The target is a DUF1330 domain-containing protein from Gammaproteobacteria.

Target sequence: MTLLPVFLHIESSPNLQESQAFQQYIGLAPQLMQQYGGVPIASYDVEEALDGGRSPKAFVVVSFPDREAIYAFFNDPAYQAIIPLRDKAFAHLRFFITSERI

Starting nanobody, numbered sequentially along the chain: EVQLLESGGGEVQPGGSLRLSCAASGFTVPTSIMSWYRQAPGKQREWVSIIFPDGLIFYAESVKGRFTISRDNAKNTLYLQMSSLRAEDTAVYYCARLAKERIGGFRRIILYWGQGTLVTVKP

Predicted starting complex, target first:
């Protein structure tokens, strides 16, 4: 495969009622991403939803070497075991695989 | 050295119960993230349950209400109480410790595995 990077785009809203679950998750998941070559390259706080709709609180972009690395991260047994912690830690969470538009 | 030794597997009829044990050495169970996984023949190893040091507990949807994870801090031992067993629960069950370690100057998330114990639920 070529060496063009792909990206994991993350939309998130932390569950403020579950701050300990949030802290535990962020203490594990970024290191697991890094073990598969995931490097956070951008992070944004959402200040306003211009269409008046529901919005996440944050967007994060993580660079990966290829999409197989993203799949391997999500399928890692250690990550699978913390998915319930993740679901407790976030009120809203979505993941997208993207690539640079040429 | 981290060691995990599972026991308590065996054959059981559908609807039956078993308790699995995982004796740990080289680390302290109550301060560790501990989990159970299983691997059915021809399938990938899948997560079953996890317990965190602060007592948070989670289960895979397929076992909720039937399996109970627990620990005995004095014996440094993790348990999985299985009830209402079904044929699809047949698997080798693994105890695991999820650890943060520094290897070669890098922080790593490492799963330490036991050798597994076979649970067979008769058809």
């Amino acid at each position: 495969m070529t060496l063009l990077p792909v990206f994991l785009h993350i939309e998130s809203s932390p569950n403020l009622q579950e701050s300990q679950a949030f802290q535990q998750y962020i203490g594990l998941a970024p290191q697991l991403m890094q073990q598969y070559g995931g490097v956070p390259i951008a992070s944004y706080d959402v200040e306003e939803a211009l269409d008046g709709g529901r919005s996440p609180k944050a967007f994060v972009v993580v660079s990966f070497p290829d999409r197989e690395a993203i799949y391997a991260f999500f399928n890692d047994p250690a990550y699978q075991a913390i998915i319930p912690l993740r679901d407790k830690a976030f009120a809203h969470l979505r993941f997208f695989i993207t690539s640079e538009r040429i | 050295e981290v060691q995990l030794l599972e026991s308590g597997g065996g054959e059981v009829q559908p609807g039956g119960s078993l308790r699995l044990s995982c004796a740990a050495s080289g680390f302290t169970v109550p301060t560790s993230i501990m989990s159970w996984y299983r691997q059915a023949p021809g399938k990938q190893r899948e997560w079953v349950s996890i317990i965190f040091p602060d007592g948070l507990i989670f289960y895979a949807e397929s076992v909720k209400g039937r399996f109970t994870i627990s620990r005995d801090n004095a014996k440094n031992t993790l348990y999985l109480q299985m009830s209402s067993l079904r044929a699809e629960d047949t698997a080798v069950y693994y105890c695991a410790r999820l650890a943060k370690e520094r290897i070669g100057g890098f922080r790593r998330i490492i799963l330490y595995w036991g050798q597994g114990t076979l649970v067979t639920v008769k058809p």

All structures and binding effects described here are computed predictions rather than measurements.

The first variant combines L98H and L111Y in the nanobody's CDR3, and the predicted effect is strongly negative. In the starting design, which serves as the parent, binder Leu98 rests against target Ala78, and binder Leu111 covers target Pro77 and Ala78. The variant cannot be placed reliably on the target. Bulkier, more polar rings may suit this small nonpolar patch poorly, although the two replacements cannot be judged separately. Neither is kept.

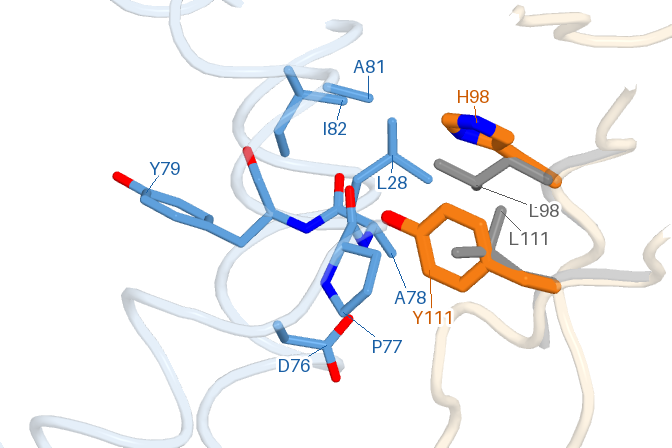
L98H and L111Y are overlaid on the parent's pose near target Leu28, Pro77 and Ala78, with old side chains in gray, new ones in orange and target residues in blue. Throughout, dashed lines are the polar contacts of just the one model drawn; the description keeps to bonds found in a majority of the models.

F106R, also in CDR3, gives a predicted gain. Binder Phe106 has no persistent contact with the target, and the arginine only grazes target Gln34, so the contacts explain little. One possibility is that a charged, flexible side chain suits this peripheral site better than a hydrophobic ring with no partner on the target. The variant becomes the parent.

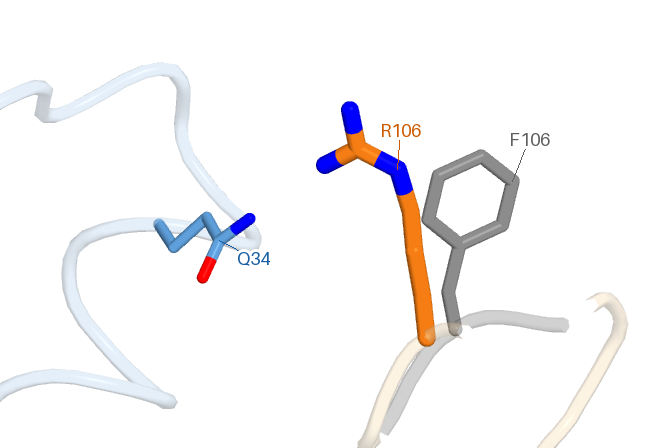
F106R is shown beside target Gln34.

Pairing I109T with L111F in CDR3 leads to a large predicted loss. The parent's Ile109 lies against target Gln31 and Leu32 while its backbone hydrogen-bonds to target Gln35, and its Leu111 sits on target Pro77 and Ala78. No dependable complex emerges for the variant. Threonine puts a hydroxyl into a hydrocarbon contact and phenylalanine is larger and flatter than leucine, so either could be responsible. The parent is unchanged.

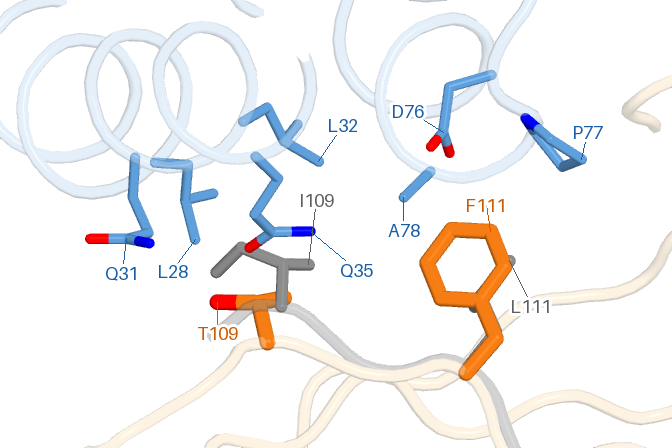
I109T and L111F are superimposed on the parent's pose, with target Gln31, Leu32, Gln35, Pro77 and Ala78.

For F58L in CDR2, the predicted effect is strongly negative. Binder Phe58 lies across target Pro84, Leu85 and Lys88, and leucine reaches the same residues. Elsewhere, binder Ile50 loses target Ala81 and binder Arg107 no longer rests on target Gln31, while binder Ile109 adds packing against target Gln35. Touching the same neighbors need not mean fitting them equally well: the broad ring probably covers this helical surface more fully. Phe58 stays.

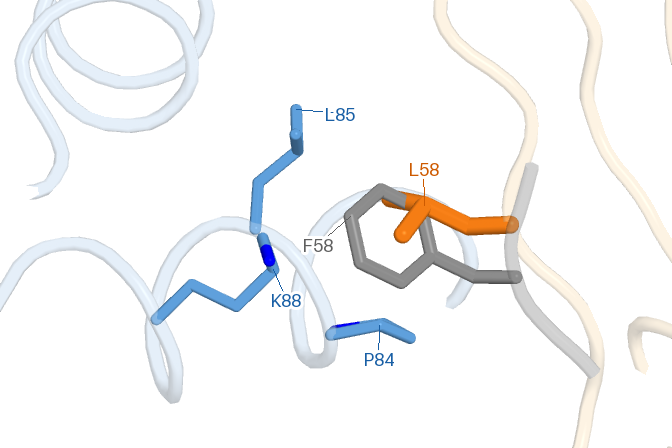
F58L is shown against target Pro84, Leu85 and Lys88.

When F58L is combined with R106S in CDR3, the result is a large predicted loss. The parent's Phe58 contacts with target Pro84, Leu85 and Lys88 are at stake, along with the glancing approach of its Arg106 to target Gln34, and the variant has no well-defined binding mode. Since F58L is unfavorable alone, the share due to serine is unclear. Both replacements are dropped.

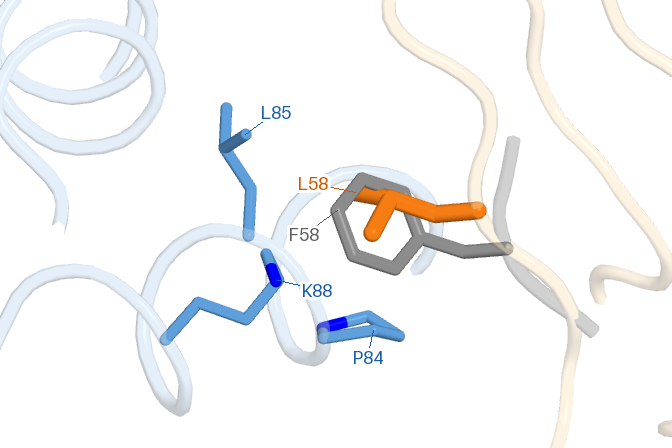
The F58L replacement appears with target Pro84, Leu85 and Lys88.

F52W in CDR2 and R108Y in CDR3 together have a positive predicted effect. Binder Phe52 contacts target Gln24 and Leu85; tryptophan keeps these and extends to target Leu28 and Ile82, so its larger ring appears to bridge the two helical stretches more completely. Binder Tyr108 leans on target Gln35, as the arginine does. Nearby, target Leu28 exchanges a contact with binder Ile33 for one with binder Leu98, and binder Arg107 loses its packing against target Gln31. This comparison cannot divide the credit, and both replacements enter the parent.

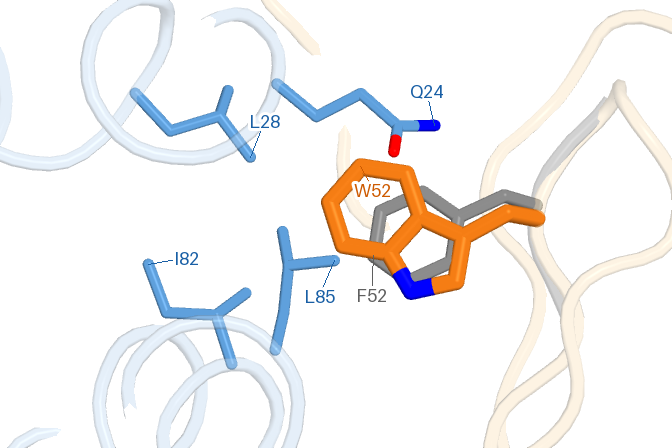
F52W is shown among target Gln24, Leu28, Ile82 and Leu85.

With K100L and I109F in CDR3, the predicted loss is large. Binder Lys100 hydrogen-bonds to the backbone of target Gly27 and touches target Leu28; leucine contacts target Leu28 and Gln31 but cannot make that bond. Binder Phe109 keeps the isoleucine's contacts with target Leu28 and Leu32 and its backbone bond to target Gln35, while trading target Gln31 for Ala78 and Ile82. Binder Leu98 also loses target Leu28. The missing hydrogen bond, or crowding of Leu98 by the new ring, may outweigh the added nonpolar contact. The variant is set aside.

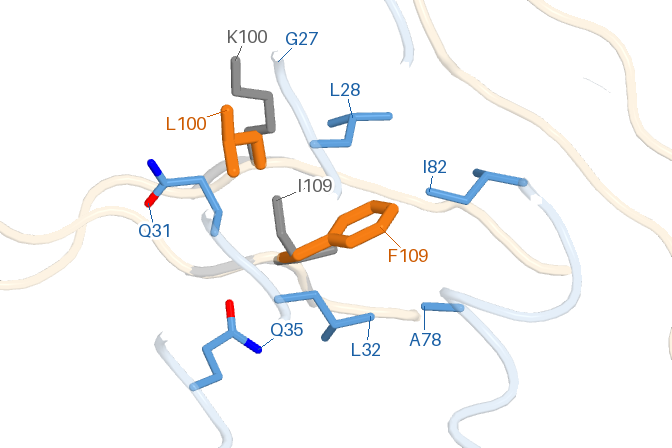
K100L and I109F are shown with target Gly27, Leu28, Gln31, Leu32, Gln35, Ala78 and Ile82.

Y108R restores the starting residue at this CDR3 position, and its predicted effect is negative. Both side chains lie against target Gln35, and the only contact lost is between binder Lys100 and target Leu28. The reversal shows that tyrosine contributes when Trp52 is present, though the contacts do not make the reason clear. A rigid ring may offer the glutamine a steadier surface. Tyr108 is retained.

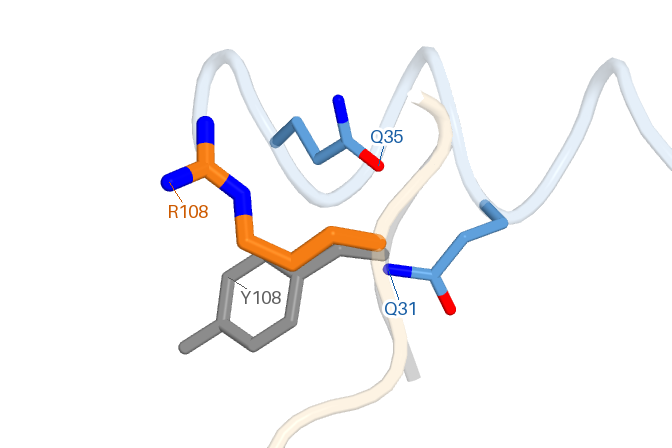
Y108R is shown next to target Gln31 and Gln35.

The CDR2 pair D54Y and F58Q produces a large predicted loss. In the parent, binder Asp54 hydrogen-bonds to target Gln20 and Gln24, and binder Phe58 covers target Pro84, Leu85 and Lys88. The variant's position on the target is uncertain. Tyrosine is probably too long to reproduce the aspartate's bonds, and glutamine removes a hydrophobic face, but the two effects are not separated. The parent stands.

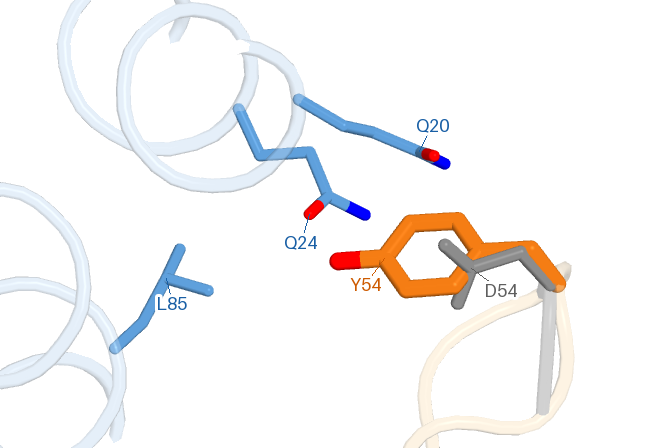
D54Y is laid onto the parent's pose near target Gln20, Gln24 and Leu85.

F58V alone has a strongly negative predicted effect. No reliable arrangement of the two proteins is found. Valine is hydrophobic but short, and it presumably cannot reach from CDR2 across target Pro84, Leu85 and Lys88 as the phenyl ring does. The parent keeps phenylalanine.

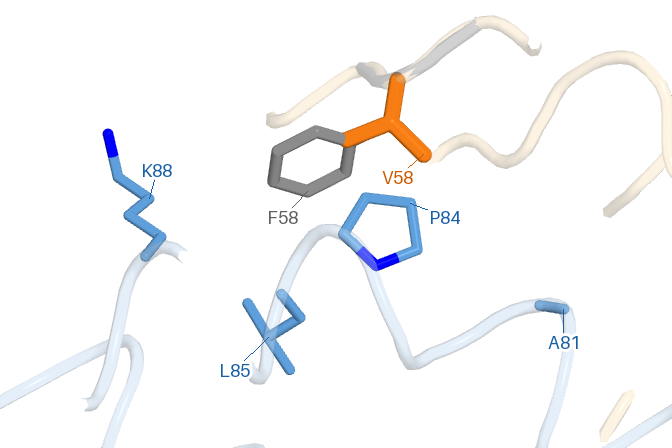
F58V is overlaid on the parent's pose, facing target Ala81, Pro84, Leu85 and Lys88.

Introducing F58I in CDR2 with L111K in CDR3 brings a large predicted loss. The modelled complex is too uncertain for new contacts to be read. Isoleucine removes the ring that lies over target Pro84, Leu85 and Lys88, while lysine brings a charge to target Pro77 and Ala78, whose side chains cannot balance it. Either change could account for the result, and neither is carried forward.

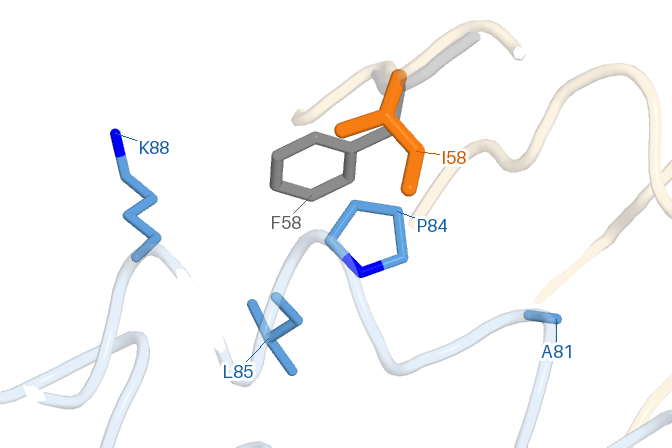
F58I is placed on the parent's pose beside target Ala81, Pro84, Leu85 and Lys88.

For L111A in CDR3, the predicted effect is strongly negative. Trimming the leucine to a methyl group removes most of the side chain that meets target Pro77 and Ala78, and the variant has no clear docking position. Because these target residues are small, the binder likely has to supply the reach that closes the gap. Leu111 remains.

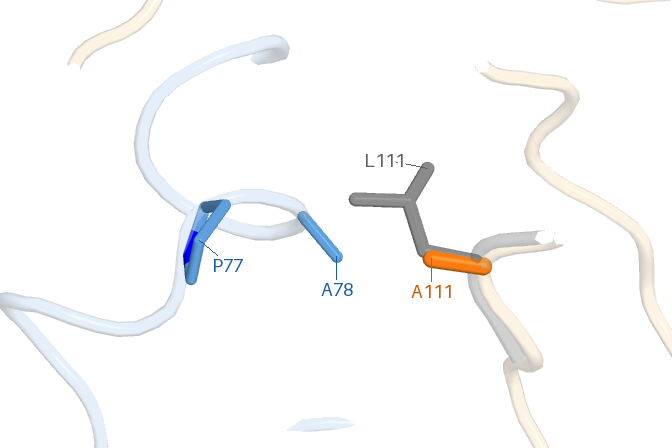
L111A is shown opposite target Pro77 and Ala78.

I109G, in the same loop, results in a large predicted loss. Binder Ile109 nestles against target Leu28, Gln31 and Leu32, and without its side chain no trustworthy complex is obtained. Glycine could in principle keep the backbone hydrogen bond to target Gln35, but it offers little packing and may loosen the loop that presents this bond. The replacement is discarded.

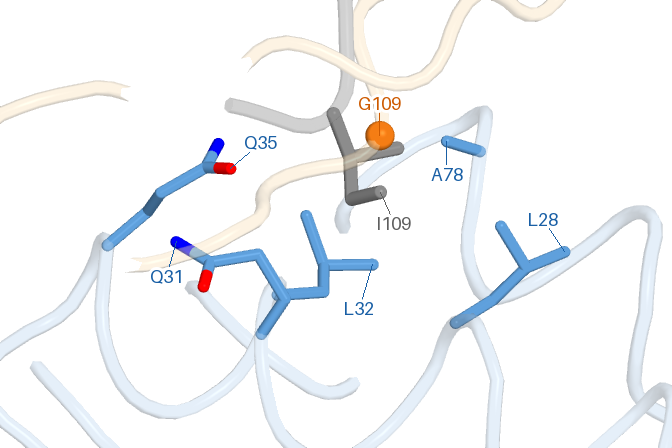
I109G is superimposed on the parent's pose with target Leu28, Gln31, Leu32, Gln35 and Ala78.

The CDR3 replacement L98R has a strongly negative predicted effect. In the current parent, binder Leu98 contacts both target Leu28 and target Ala78, whereas the arginine variant cannot be positioned with confidence. A long, charged side chain is probably hard to accommodate between these nonpolar residues. The parent keeps Leu98.

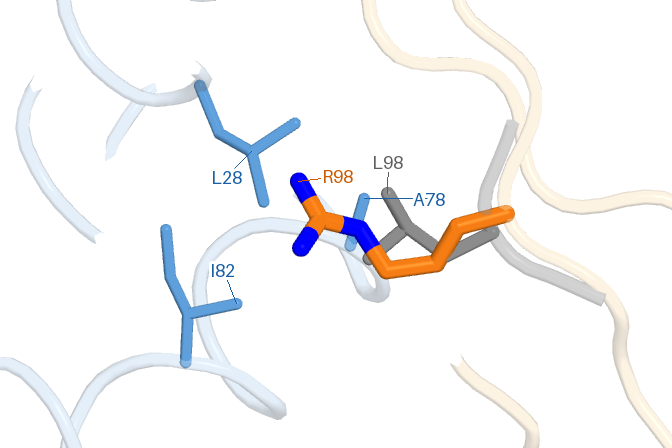
L98R is laid onto the parent's pose among target Leu28, Ala78 and Ile82.

F58L, now made in the parent carrying Trp52 and Tyr108, again gives a large predicted loss. This time the binding mode is unresolved, so it is unknown whether leucine still meets target Pro84, Leu85 and Lys88. The gains elsewhere do not appear to make the ring dispensable, and Phe58 is kept.

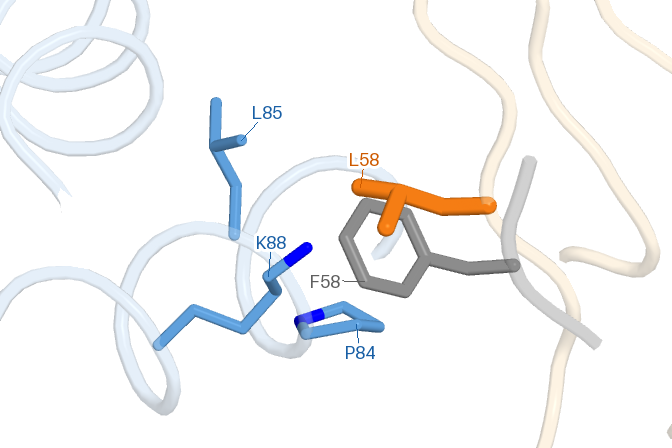
F58L is drawn alongside target Pro84, Leu85 and Lys88.

Combining F58W in CDR2 with L98V in CDR3 yields a large predicted loss. The variant has no dependable placement. Tryptophan may be too broad for the phenylalanine's site on target Pro84, Leu85 and Lys88, or valine too short to reach target Leu28 and Ala78. Neither is tested alone, so tolerance for another aromatic residue at binder position 58 remains open. The parent is unchanged.

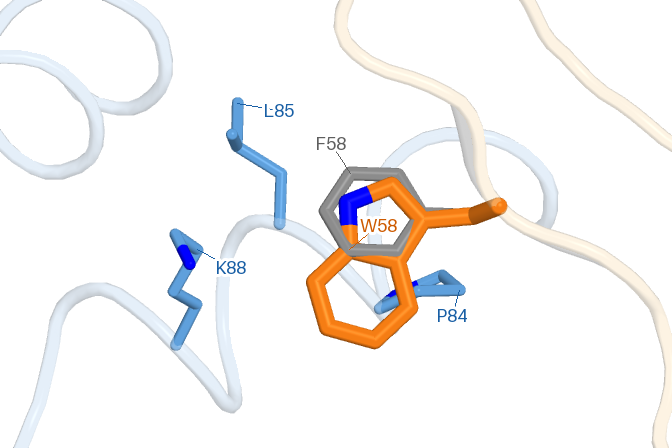
F58W is overlaid on the parent's pose against target Pro84, Leu85 and Lys88.

R107D reverses a charge in CDR3, and the predicted effect is positive. The backbone of binder Arg107 hydrogen-bonds to target Gln31, whereas aspartate only brushes target Gln31 and Gln35. Binder Lys100 also loses its contact with target Leu28. These changes do not explain the gain; aspartate might ease repulsion in a loop rich in basic residues, including the adjacent binder Arg106. This variant becomes the parent.

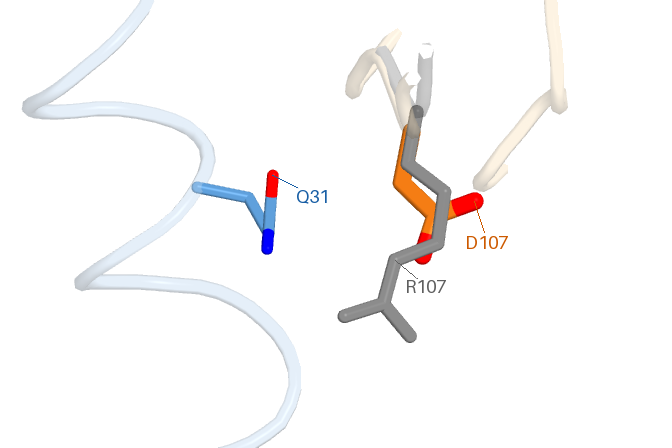
R107D is shown near target Gln31.

D107Y together with L111D, both in CDR3, gives a large predicted loss. The parent's Asp107 makes only light contact with target Gln31 and Gln35, while its Leu111 rests on target Pro77 and Ala78; the variant's own contacts cannot be assigned. A carboxylate facing that nonpolar patch is the likelier cause, given the result for L111A, but the tyrosine may contribute. Neither is adopted.

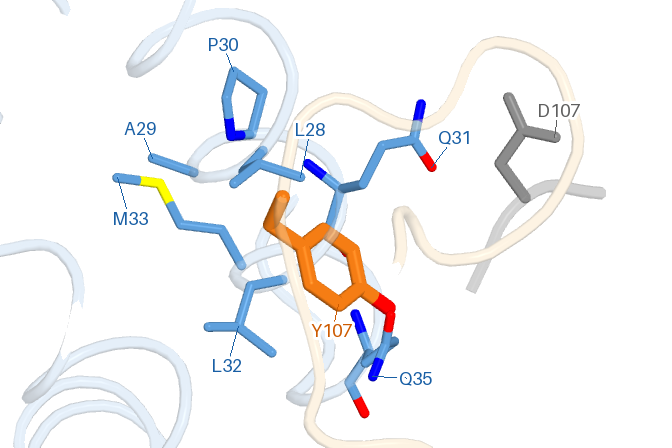
D107Y is placed on the parent's pose along target Leu28, Pro30, Gln31, Leu32 and Gln35.

With L111F on its own, the predicted effect is strongly negative. The leucine's fit against target Pro77 and Ala78 gives way to a poorly defined complex, showing that this replacement is unfavorable even without I109T. As both alanine and phenylalanine lose here, size and shape seem to matter as well as hydrophobicity. Leu111 is retained.

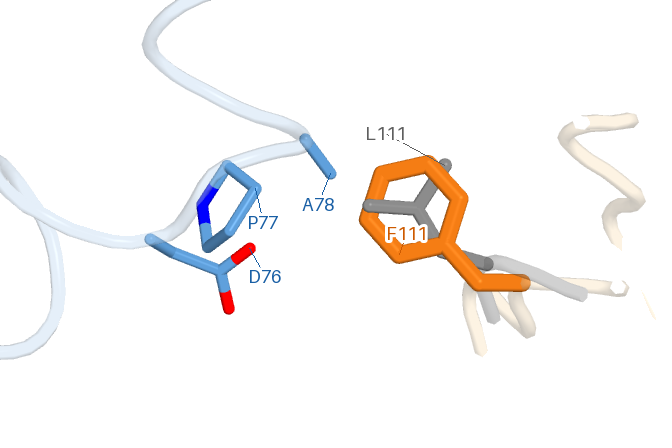
L111F is shown with target Asp76, Pro77 and Ala78.

The best design overall carries F52W, F106R, R107D and R108Y. It shows a large predicted gain over the starting nanobody, and its interface is modelled with confidence.

Final sequence: EVQLLESGGGEVQPGGSLRLSCAASGFTVPTSIMSWYRQAPGKQREWVSIIWPDGLIFYAESVKGRFTISRDNAKNTLYLQMSSLRAEDTAVYYCARLAKERIGGRDYIILYWGQGTLVTVKP

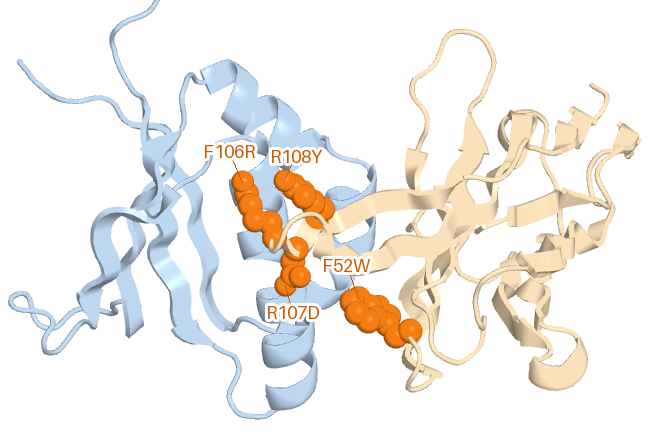
The whole final complex is shown with the target in pale blue, the binder in pale orange and the side chains that differ from the start as orange spheres.

The predictions favor a binder that covers two helical stretches of this target with closely fitted nonpolar side chains. In CDR2, they favor Phe58 over target Pro84, Leu85 and Lys88. Binder Trp52 spans target Gln24, Leu28, Ile82 and Leu85, although its predicted gain is seen only together with Tyr108. In CDR3, they favor medium-sized aliphatic residues: Leu98 against target Leu28 and Ala78, Ile109 against target Leu28, Gln31 and Leu32, and Leu111 against target Pro77 and Ala78. Binder Tyr37, Trp47, Ile50, Leu56 and Trp113 complete the modelled surface around target Pro77, Ala81, Pro84 and Lys88, but are not varied here.

Around this core, the favored design has polar groups. Binder Asp54 hydrogen-bonds to target Gln20 and Gln24, and binder Lys100 to the backbone of target Gly27, though each is replaced only alongside another residue. Tyrosine is preferred to arginine at binder position 108, beside target Gln35, and the lightly engaged binder positions 106 and 107 gain from arginine and aspartate, respectively. The predictions argue against exchanging the binder's Phe58 for a smaller aliphatic residue, putting arginine at position 98, removing the side chain of Ile109, or making Leu111 either much smaller or aromatic.